# Fitting a minibinder to a copper-binding helical bundle

The site considered here, on a four-helix bundle copper-binding protein from Actinomycetota, mixes greasy leucine, valine and isoleucine side chains with acidic ones across two helices and a short loop. A binder has to cover the hydrocarbon without stripping water from charges it cannot compensate.

The target sequence: MDDILSTHPDKGTFDLPELRAAIDAASRCASTCATCADACLHGEHVEHMVRCIDLDTQCAAICRTTAEILSRPGPNGDSWRAIVEACIAVCRECAAECQQHDHDHCQMCARDCTACADACQALLDAAD

The starting 64-residue binder: GSIMDLIEKYKGYLPEDKVRELRQAVNGLKEEKDILKAVLEVGKNNPEYSAVMIDIAVEFLEEN

The predicted pose of the binder on its target:
Amino acid sequence: MDDILSTHPDKGTFDLPELRAAIDAASRCASTCATCADACLHGEHVEHMVRCIDLDTQCAAICRTTAEILSRPGPNGDSWRAIVEACIAVCRECAAECQQHDHDHCQMCARDCTACADACQALLDAAD
Amino acid sequence: GSIMDLIEKYKGYLPEDKVRELRQAVNGLKEEKDILKAVLEVGKNNPEYSAVMIDIAVEFLEEN
């Protein structure tokens, strides 16, 4: 019994590999974005990083919420799709912004945001 | 515009004690980066109002 999700009696239409990957990627992305925002705030030139902080903060929030909702995969309507689609959109916008900055924390944040968007898209594709 | 004018503009989105905290945090600061950092640190310390603080910081940066 390696994954608690496998013990769930009714995961609806979710495929376990994609569900686990989306939960894990969103959880990691939430943490990475929070750290990146904090690193941007405490760097030398915060005035160049305000948009990055804004998007990091939004992305951390939506990713945390998405991971929580997906961790509860029991029978549901279609609202989870809207949340996952919003998470993808915010993650892609955050990745695009963070990629523009020559800081290791920004480049790592862009990577994790891209991975989260990709995992969430794979979940949507598998559920169709 | 001045940071005090922006705080006054946004005061309707904040409790009075948070408006006071924000005014105290920026009081006497002259440089743009110091003002931005002070505003954003108030947001970090008050997460339920971080979006307001970011909006203030963005508008301040756009006006200066």
């Amino acid at each position: 019994m390696d994954d608690i999700l496998s013990t769930h009696p009714d995961k609806g239409t979710f495929d376990l590999p994609e569900l686990r990957a989306a939960i894990d990627a969103a959880s990691r992305c939430a943490s990475t974005c929070a750290t990146c925002a904090d690193a941007c705030l405490h760097g030398e030139h915060v005035e160049h990083m305000v948009r990055c902080i804004d998007l990091d903060t939004q992305c951390a929030a939506i990713c945390r919420t998405t991971a929580e909702i997906l961790s509860r995969p029991g029978p549901n309507g279609d609202s989870w799709r809207a949340i996952v689609e919003a998470c993808i959109a915010v993650c892609r916008e955050c990745a695009a912004e963070c990629q523009q900055h020559d800081h290791d924390h920004c480049q790592m944040c862009a990577r994790d945001c891209t991975a989260c968007a990709d995992a969430c898209q794979a979940l949507l594709d598998a559920a169709d | 515009g001045s940071i005090m004018d922006l705080i006054e503009k946004y005061k309707g989105y904040l409790p009075e004690d948070k408006v006071r905290e924000l005014r105290q945090a920026v009081n006497g600061l002259k440089e743009e980066k110091d003002i931005l950092k002070a505003v954003l640190e108030v947001g970090k310390n008050n997460p339920e109002y971080s979006a307001v603080m970011i909006d203030i910081a963005v508008e301040f940066l756009e006006e200066n």

All structures and outcomes below are computed predictions, and none has been checked by experiment. Each design is made from the best one so far, the working design, and compared with it.

## K37I

Lys37, on the binder's third helix, grazes target Leu41, His42 and Val46. Placed in the starting design, K37I shifts predicted binding unfavorably. The variant has no reliable modelled placement, so contacts cannot explain the loss. Lys37 stays.

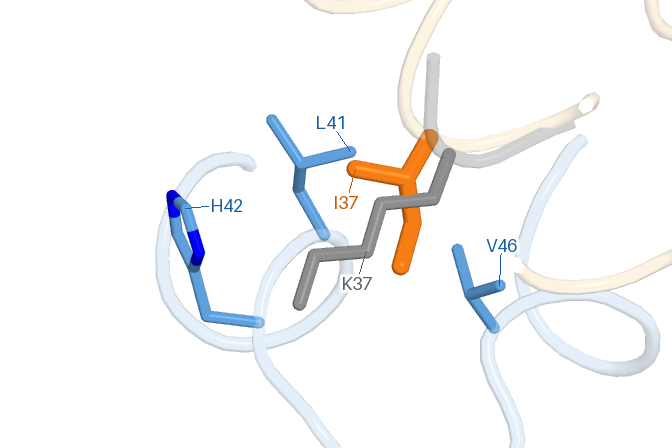
K37I beside target Leu41, His42 and Val46, with the old side chain gray, the new one orange and target residues blue. Only one of the repeated predictions is pictured each time, with dashes for its possible hydrogen bonds; only those that persist from model to model count as bonds in the text.

## I54N+A57R

On the binder's fourth helix, Ile54 rests against target Asp54 and Thr57, while Ala57 just reaches target Val50. Once both changes are made, the binder is predicted to hold more loosely. Its position becomes uncertain, perhaps through lost hydrophobic contact or crowding by arginine. Neither change is kept.

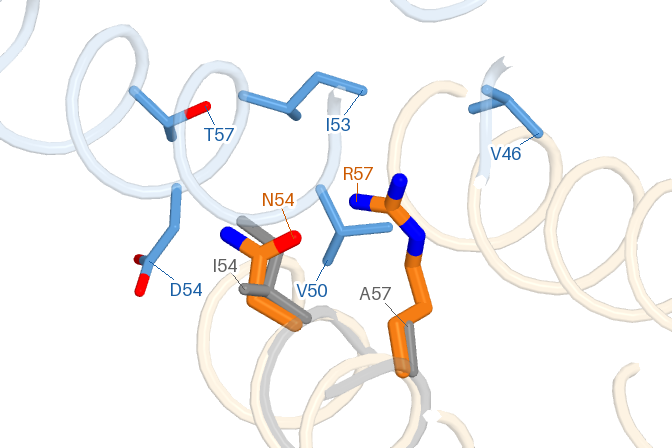
I54N+A57R laid onto the earlier pose, near target Val50, Asp54 and Thr57.

## E41D

The binder's Glu41, on helix 3, lies against target Leu41. The computed effect of E41D is to reduce binding. No dependable complex emerges, but aspartate plausibly offers the leucine too little hydrocarbon while retaining the charge. The change is dropped.

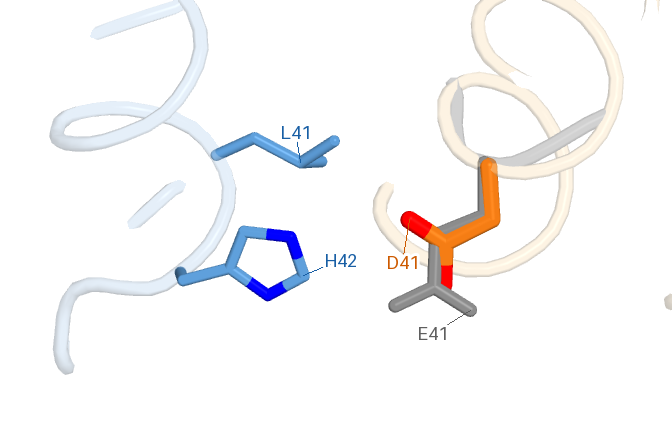
E41D laid onto the earlier pose, beside target Leu41 and His42.

## E41M

Here the same glutamate beside target Leu41 becomes methionine. In the working design, E41M shifts predicted binding favorably. Met41 touches both Leu41 and His42 of the target; elsewhere, binder Lys33 meets target Glu47 and binder Val58 meets target Asp54. A long, uncharged side chain probably covers this patch better than either acid. Met41 is carried forward.

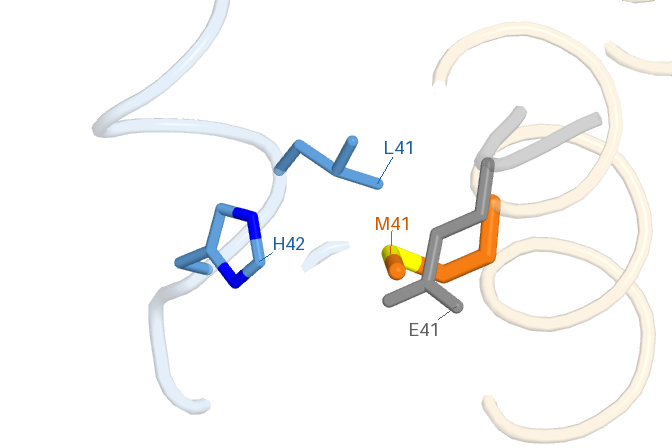
E41M with target Leu41 and His42.

## K37H

Binder Lys37 now brushes target Leu41, His42, Gly43 and Val46. With histidine there, the binder is expected to bind about as before. His37 settles against target Leu41, but binder Val58 loses target Asp54, and the two effects may cancel. Lysine remains.

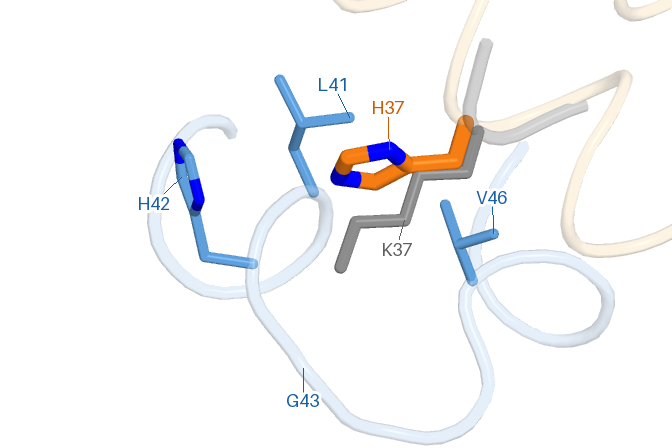
K37H near target Leu41, His42, Gly43 and Val46.

## L36Y+K37W

On binder helix 3, Leu36 contacts target Glu47 and Val50, while Lys37 skims the region around the target's loop. What this aromatic pair does to predicted binding is reduce it sharply. There is no trustworthy bound structure, though adjacent large rings may simply not fit. Both are discarded.

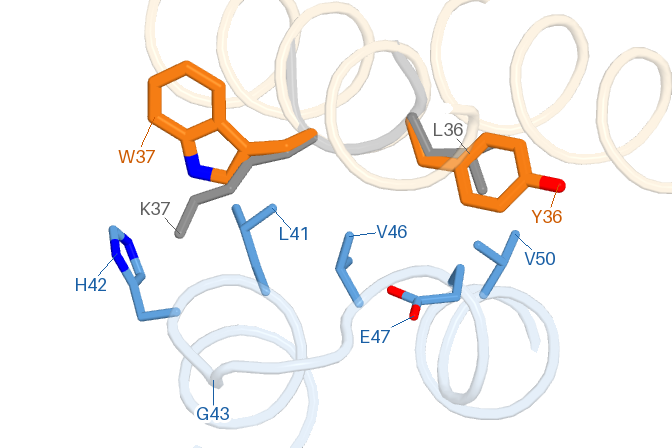
L36Y+K37W laid onto the earlier pose, near target Leu41, Val46, Glu47 and Val50.

## A51F

Ala51, on binder helix 4, has no consistent contact with the target. Introducing A51F moves computed binding in a favorable direction. The ring lies against target Thr57 and Gln58, apparently reaching surface that a methyl group cannot. Phe51 joins the working design.

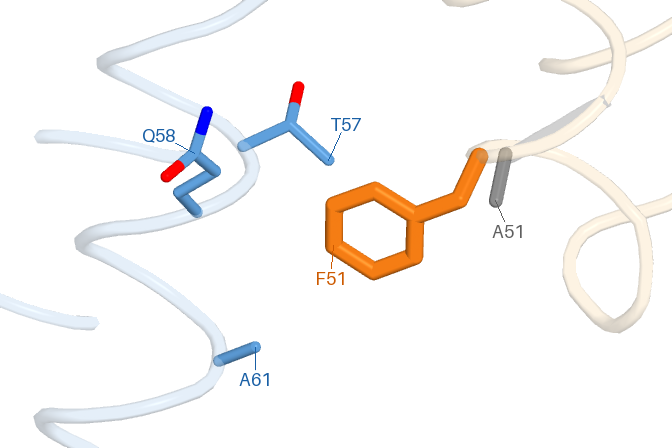
A51F with target Thr57, Gln58 and Ala61.

## E32K+K33S+L36F+I54Q

On binder helix 3, Glu32 grazes target Glu47, Lys33 leans on it, and Leu36 touches it along with Val50. Binder Ile54 covers target Asp54 and Thr57. With all four changed, the binder is predicted to bind far more loosely. It finds no convincing placement, and the blame cannot be assigned to any one change. None is retained.

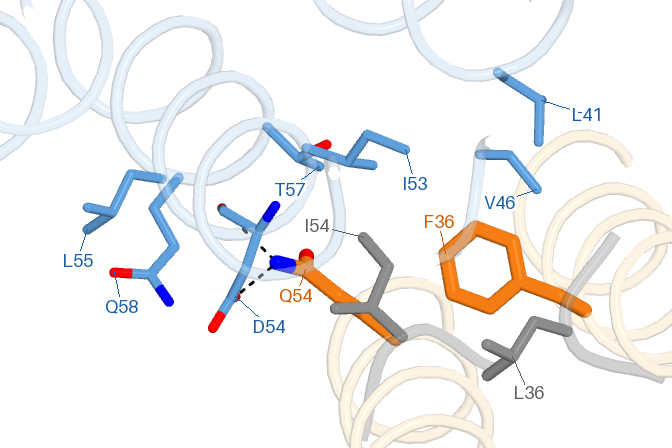
L36F+I54Q near target Leu41, Val46, Asp54 and Thr57.

## I54Y

This design changes only binder Ile54, the partner of target Asp54 and Thr57. The modelled effect is a large reduction in binding. Tyr54 keeps those neighbors and adds target Ile53, so the contacts do not explain the result. One possibility is that a compact nonpolar side chain lets the helices seat better. Ile54 stays.

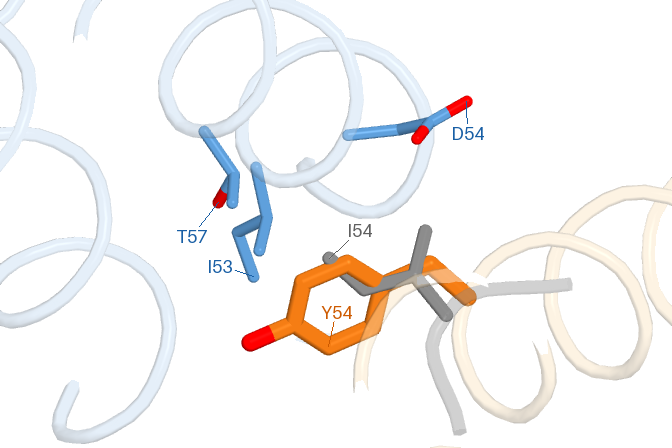
I54Y with target Ile53, Asp54 and Thr57.

## L61V

Leu61, on binder helix 4, sits against target Val50. Placed in the working design, L61V shifts predicted binding for the better. Val61 still touches Val50, and binder Val58 now does too, suggesting that the shorter side chain allows a closer approach. The change is kept.

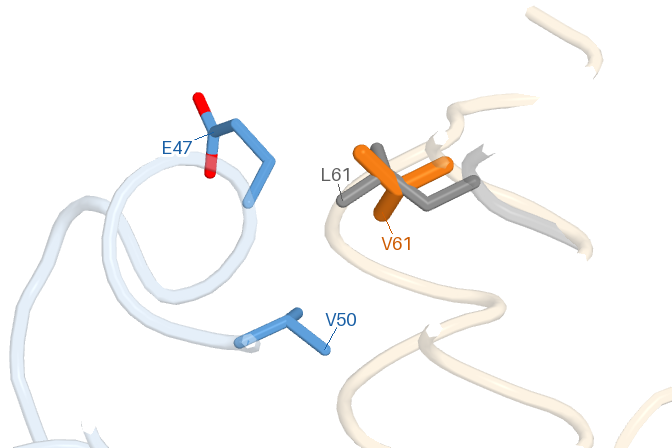
L61V beside target Glu47 and Val50.

## L40T+F51S

Binder Leu40, on helix 3, meets target Leu41, and binder Phe51 covers target Thr57 and Gln58. Once both become small and polar, the binder is expected to hold much more weakly. Its placement is unresolved, plausibly because both helices lose hydrophobic surface at once. The working design is unchanged.

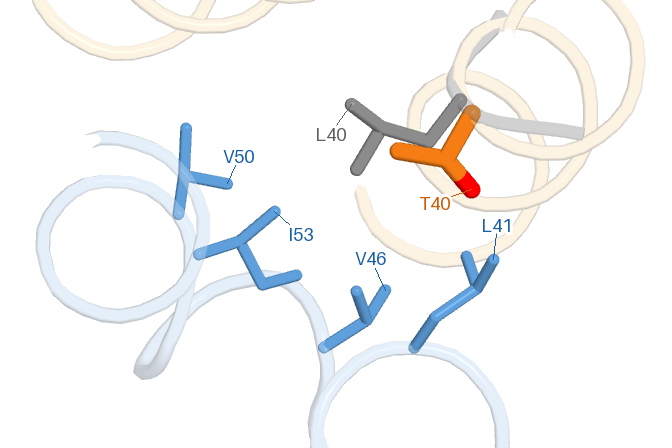
L40T laid onto the earlier pose, near target Leu41, Val46, Val50 and Ile53.

## L36V+K37R

Binder Leu36 touches target Glu47 and Val50, and binder Lys37 by now rests on target Leu41. What this pair does to predicted binding is improve it. Val36 contacts target Val46 and Glu47, while Arg37 lies along Val46 and hydrogen-bonds to the target backbone at Leu41 and Gly43.

Arginine is well suited to the carbonyls exposed where a helix ends, which may explain the gain, although the valine could contribute too. Both are carried forward.

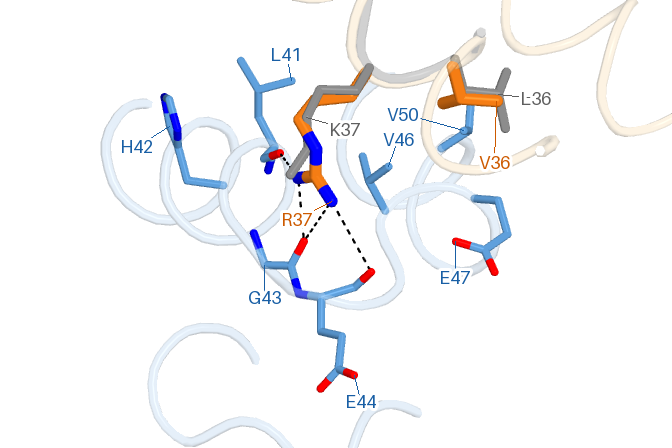
L36V+K37R with target Leu41, Gly43, Val46 and Glu47.

## E32I+K44Y

Binder Glu32 now leans on target Glu47. Lys44, also on binder helix 3, forms a salt bridge with target Asp38, touches Leu41 and hydrogen-bonds to His42. Together the changes shift computed binding strongly for the worse.

Ile32 still meets Glu47. Tyr44 touches Asp38 and Leu41 and hydrogen-bonds to the former, but the salt bridge and the bond to His42 vanish. Binder Met41 also loses target His42, and binder Val61 loses target Val50. The missing charge pair is a likely cause, though it is not tested alone. Neither change is kept.

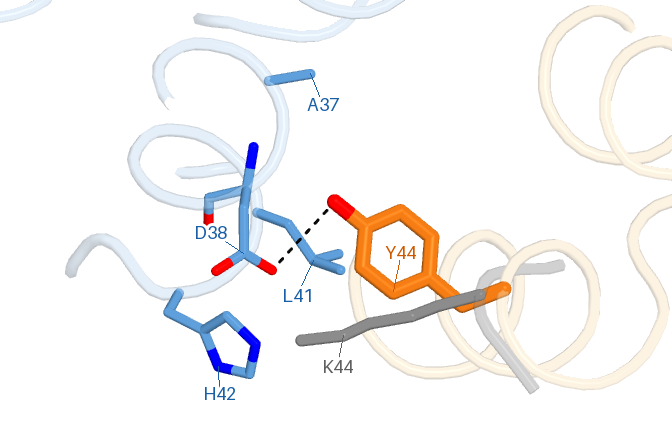
K44Y with target Asp38, Leu41 and His42.

## E32N+V36I+V58K+V61N

Binder Glu32 contacts target Glu47, binder Val36 contacts target Val46 and Glu47, and Val58 and Val61 on binder helix 4 both touch target Val50. With these four changes in place, the binder is predicted to bind more tightly.

Asn32 has no lasting contact, and Ile36 keeps the valine's partners. Lys58 lies against target Val50 and Asp54, forming a salt bridge with the latter, while Asn61 hydrogen-bonds to the backbone of target Glu47. The added polar pairing probably helps, but the credit belongs to the set, and all four are kept.

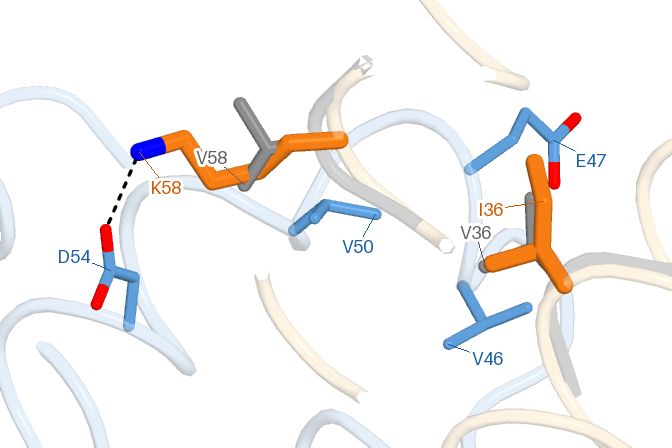
V36I+V58K with target Val46, Glu47, Val50 and Asp54.

## I36R+R37M+L40M+M41F

On binder helix 3, Ile36 touches target Val46 and Glu47, Arg37 bonds to the target backbone, and Leu40 and Met41 flank target Leu41, with the methionine also reaching His42. The predicted effect of replacing all four is a steep drop in binding. No reliable complex remains to inspect, though methionine cannot supply arginine's hydrogen bonds and the bulkier neighbors may clash. The set is dropped.

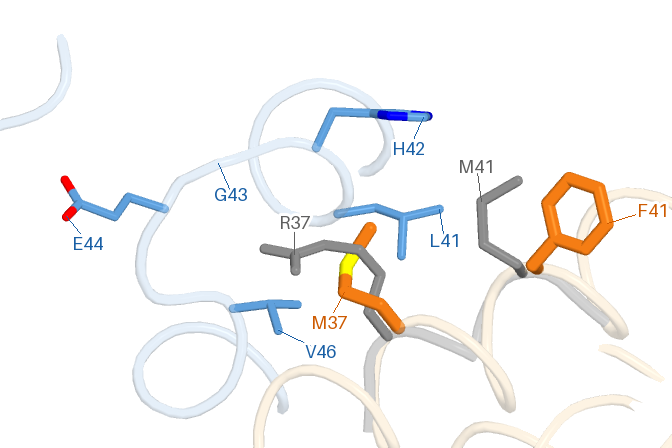
R37M+M41F laid onto the earlier pose, near target Leu41, His42, Gly43 and Val46.

## I36L+R37K+L40F+F51A

Binder Ile36 and Arg37 engage the target's loop region, Leu40 meets target Leu41, and Phe51 covers target Thr57 and Gln58. Placed in the working design, these changes shift predicted binding unfavorably.

Phe40 spreads across target Leu41, Val46, Val50 and Ile53. Leu36 trades target Val46 for Val50, which binder Asn61 now touches too. However, Lys37 meets Leu41 without the backbone bonds, and Ala51 makes no stable contact. Those losses may outweigh the ring's wider reach, and the working design stands.

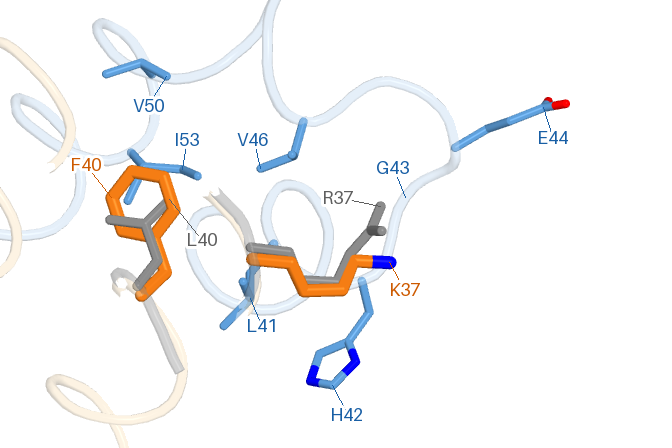
R37K+L40F with target Leu41, Gly43, Val46, Val50 and Ile53.

## What the predictions favor

The best design of the series carries E32N+L36I+K37R+E41M+A51F+V58K+L61N. Its interface is modelled with confidence, and it is predicted to bind far better than the start.

Its sequence: GSIMDLIEKYKGYLPEDKVRELRQAVNGLKENKDIIRAVLMVGKNNPEYSFVMIDIAKEFNEEN

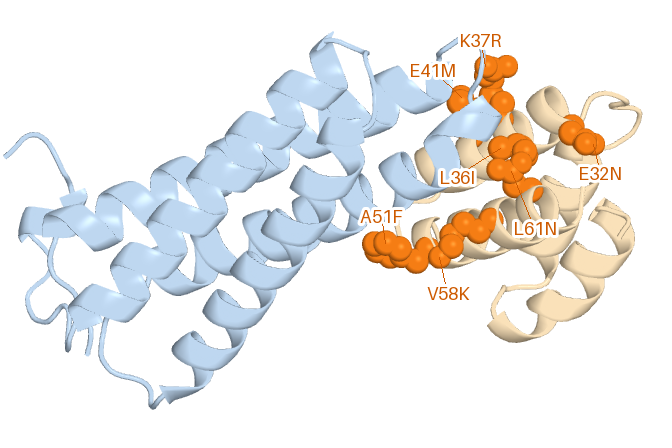
The whole final complex, with the target pale blue, the binder pale orange and side chains that differ from the start as orange spheres.

On binder helix 3, the predictions favor nonpolar Leu40 and Met41 around target Leu41, and a β-branched residue at 36 against target Val46 and Glu47, with binder Lys33 also touching Glu47. Polar partners frame this patch: binder Arg37 for the target backbone at Leu41 and Gly43, and binder Lys44 for target Asp38 and His42.

On helix 4, they favor an aromatic ring at 51 over target Thr57 and Gln58, isoleucine at 54 against target Asp54 and Thr57, lysine at 58 to pair with Asp54, and a compact valine or asparagine at 61. Single changes support Met41, Phe51, Ile54 and Val61; the other preferences rest on combined changes.

The predictions argue against an acid at binder position 41, isoleucine at 37 and tyrosine at 54. More tentatively, they also disfavor paired rings at 36 and 37, polar replacements at 40, 51 and 54, and giving up the positive charge at 44.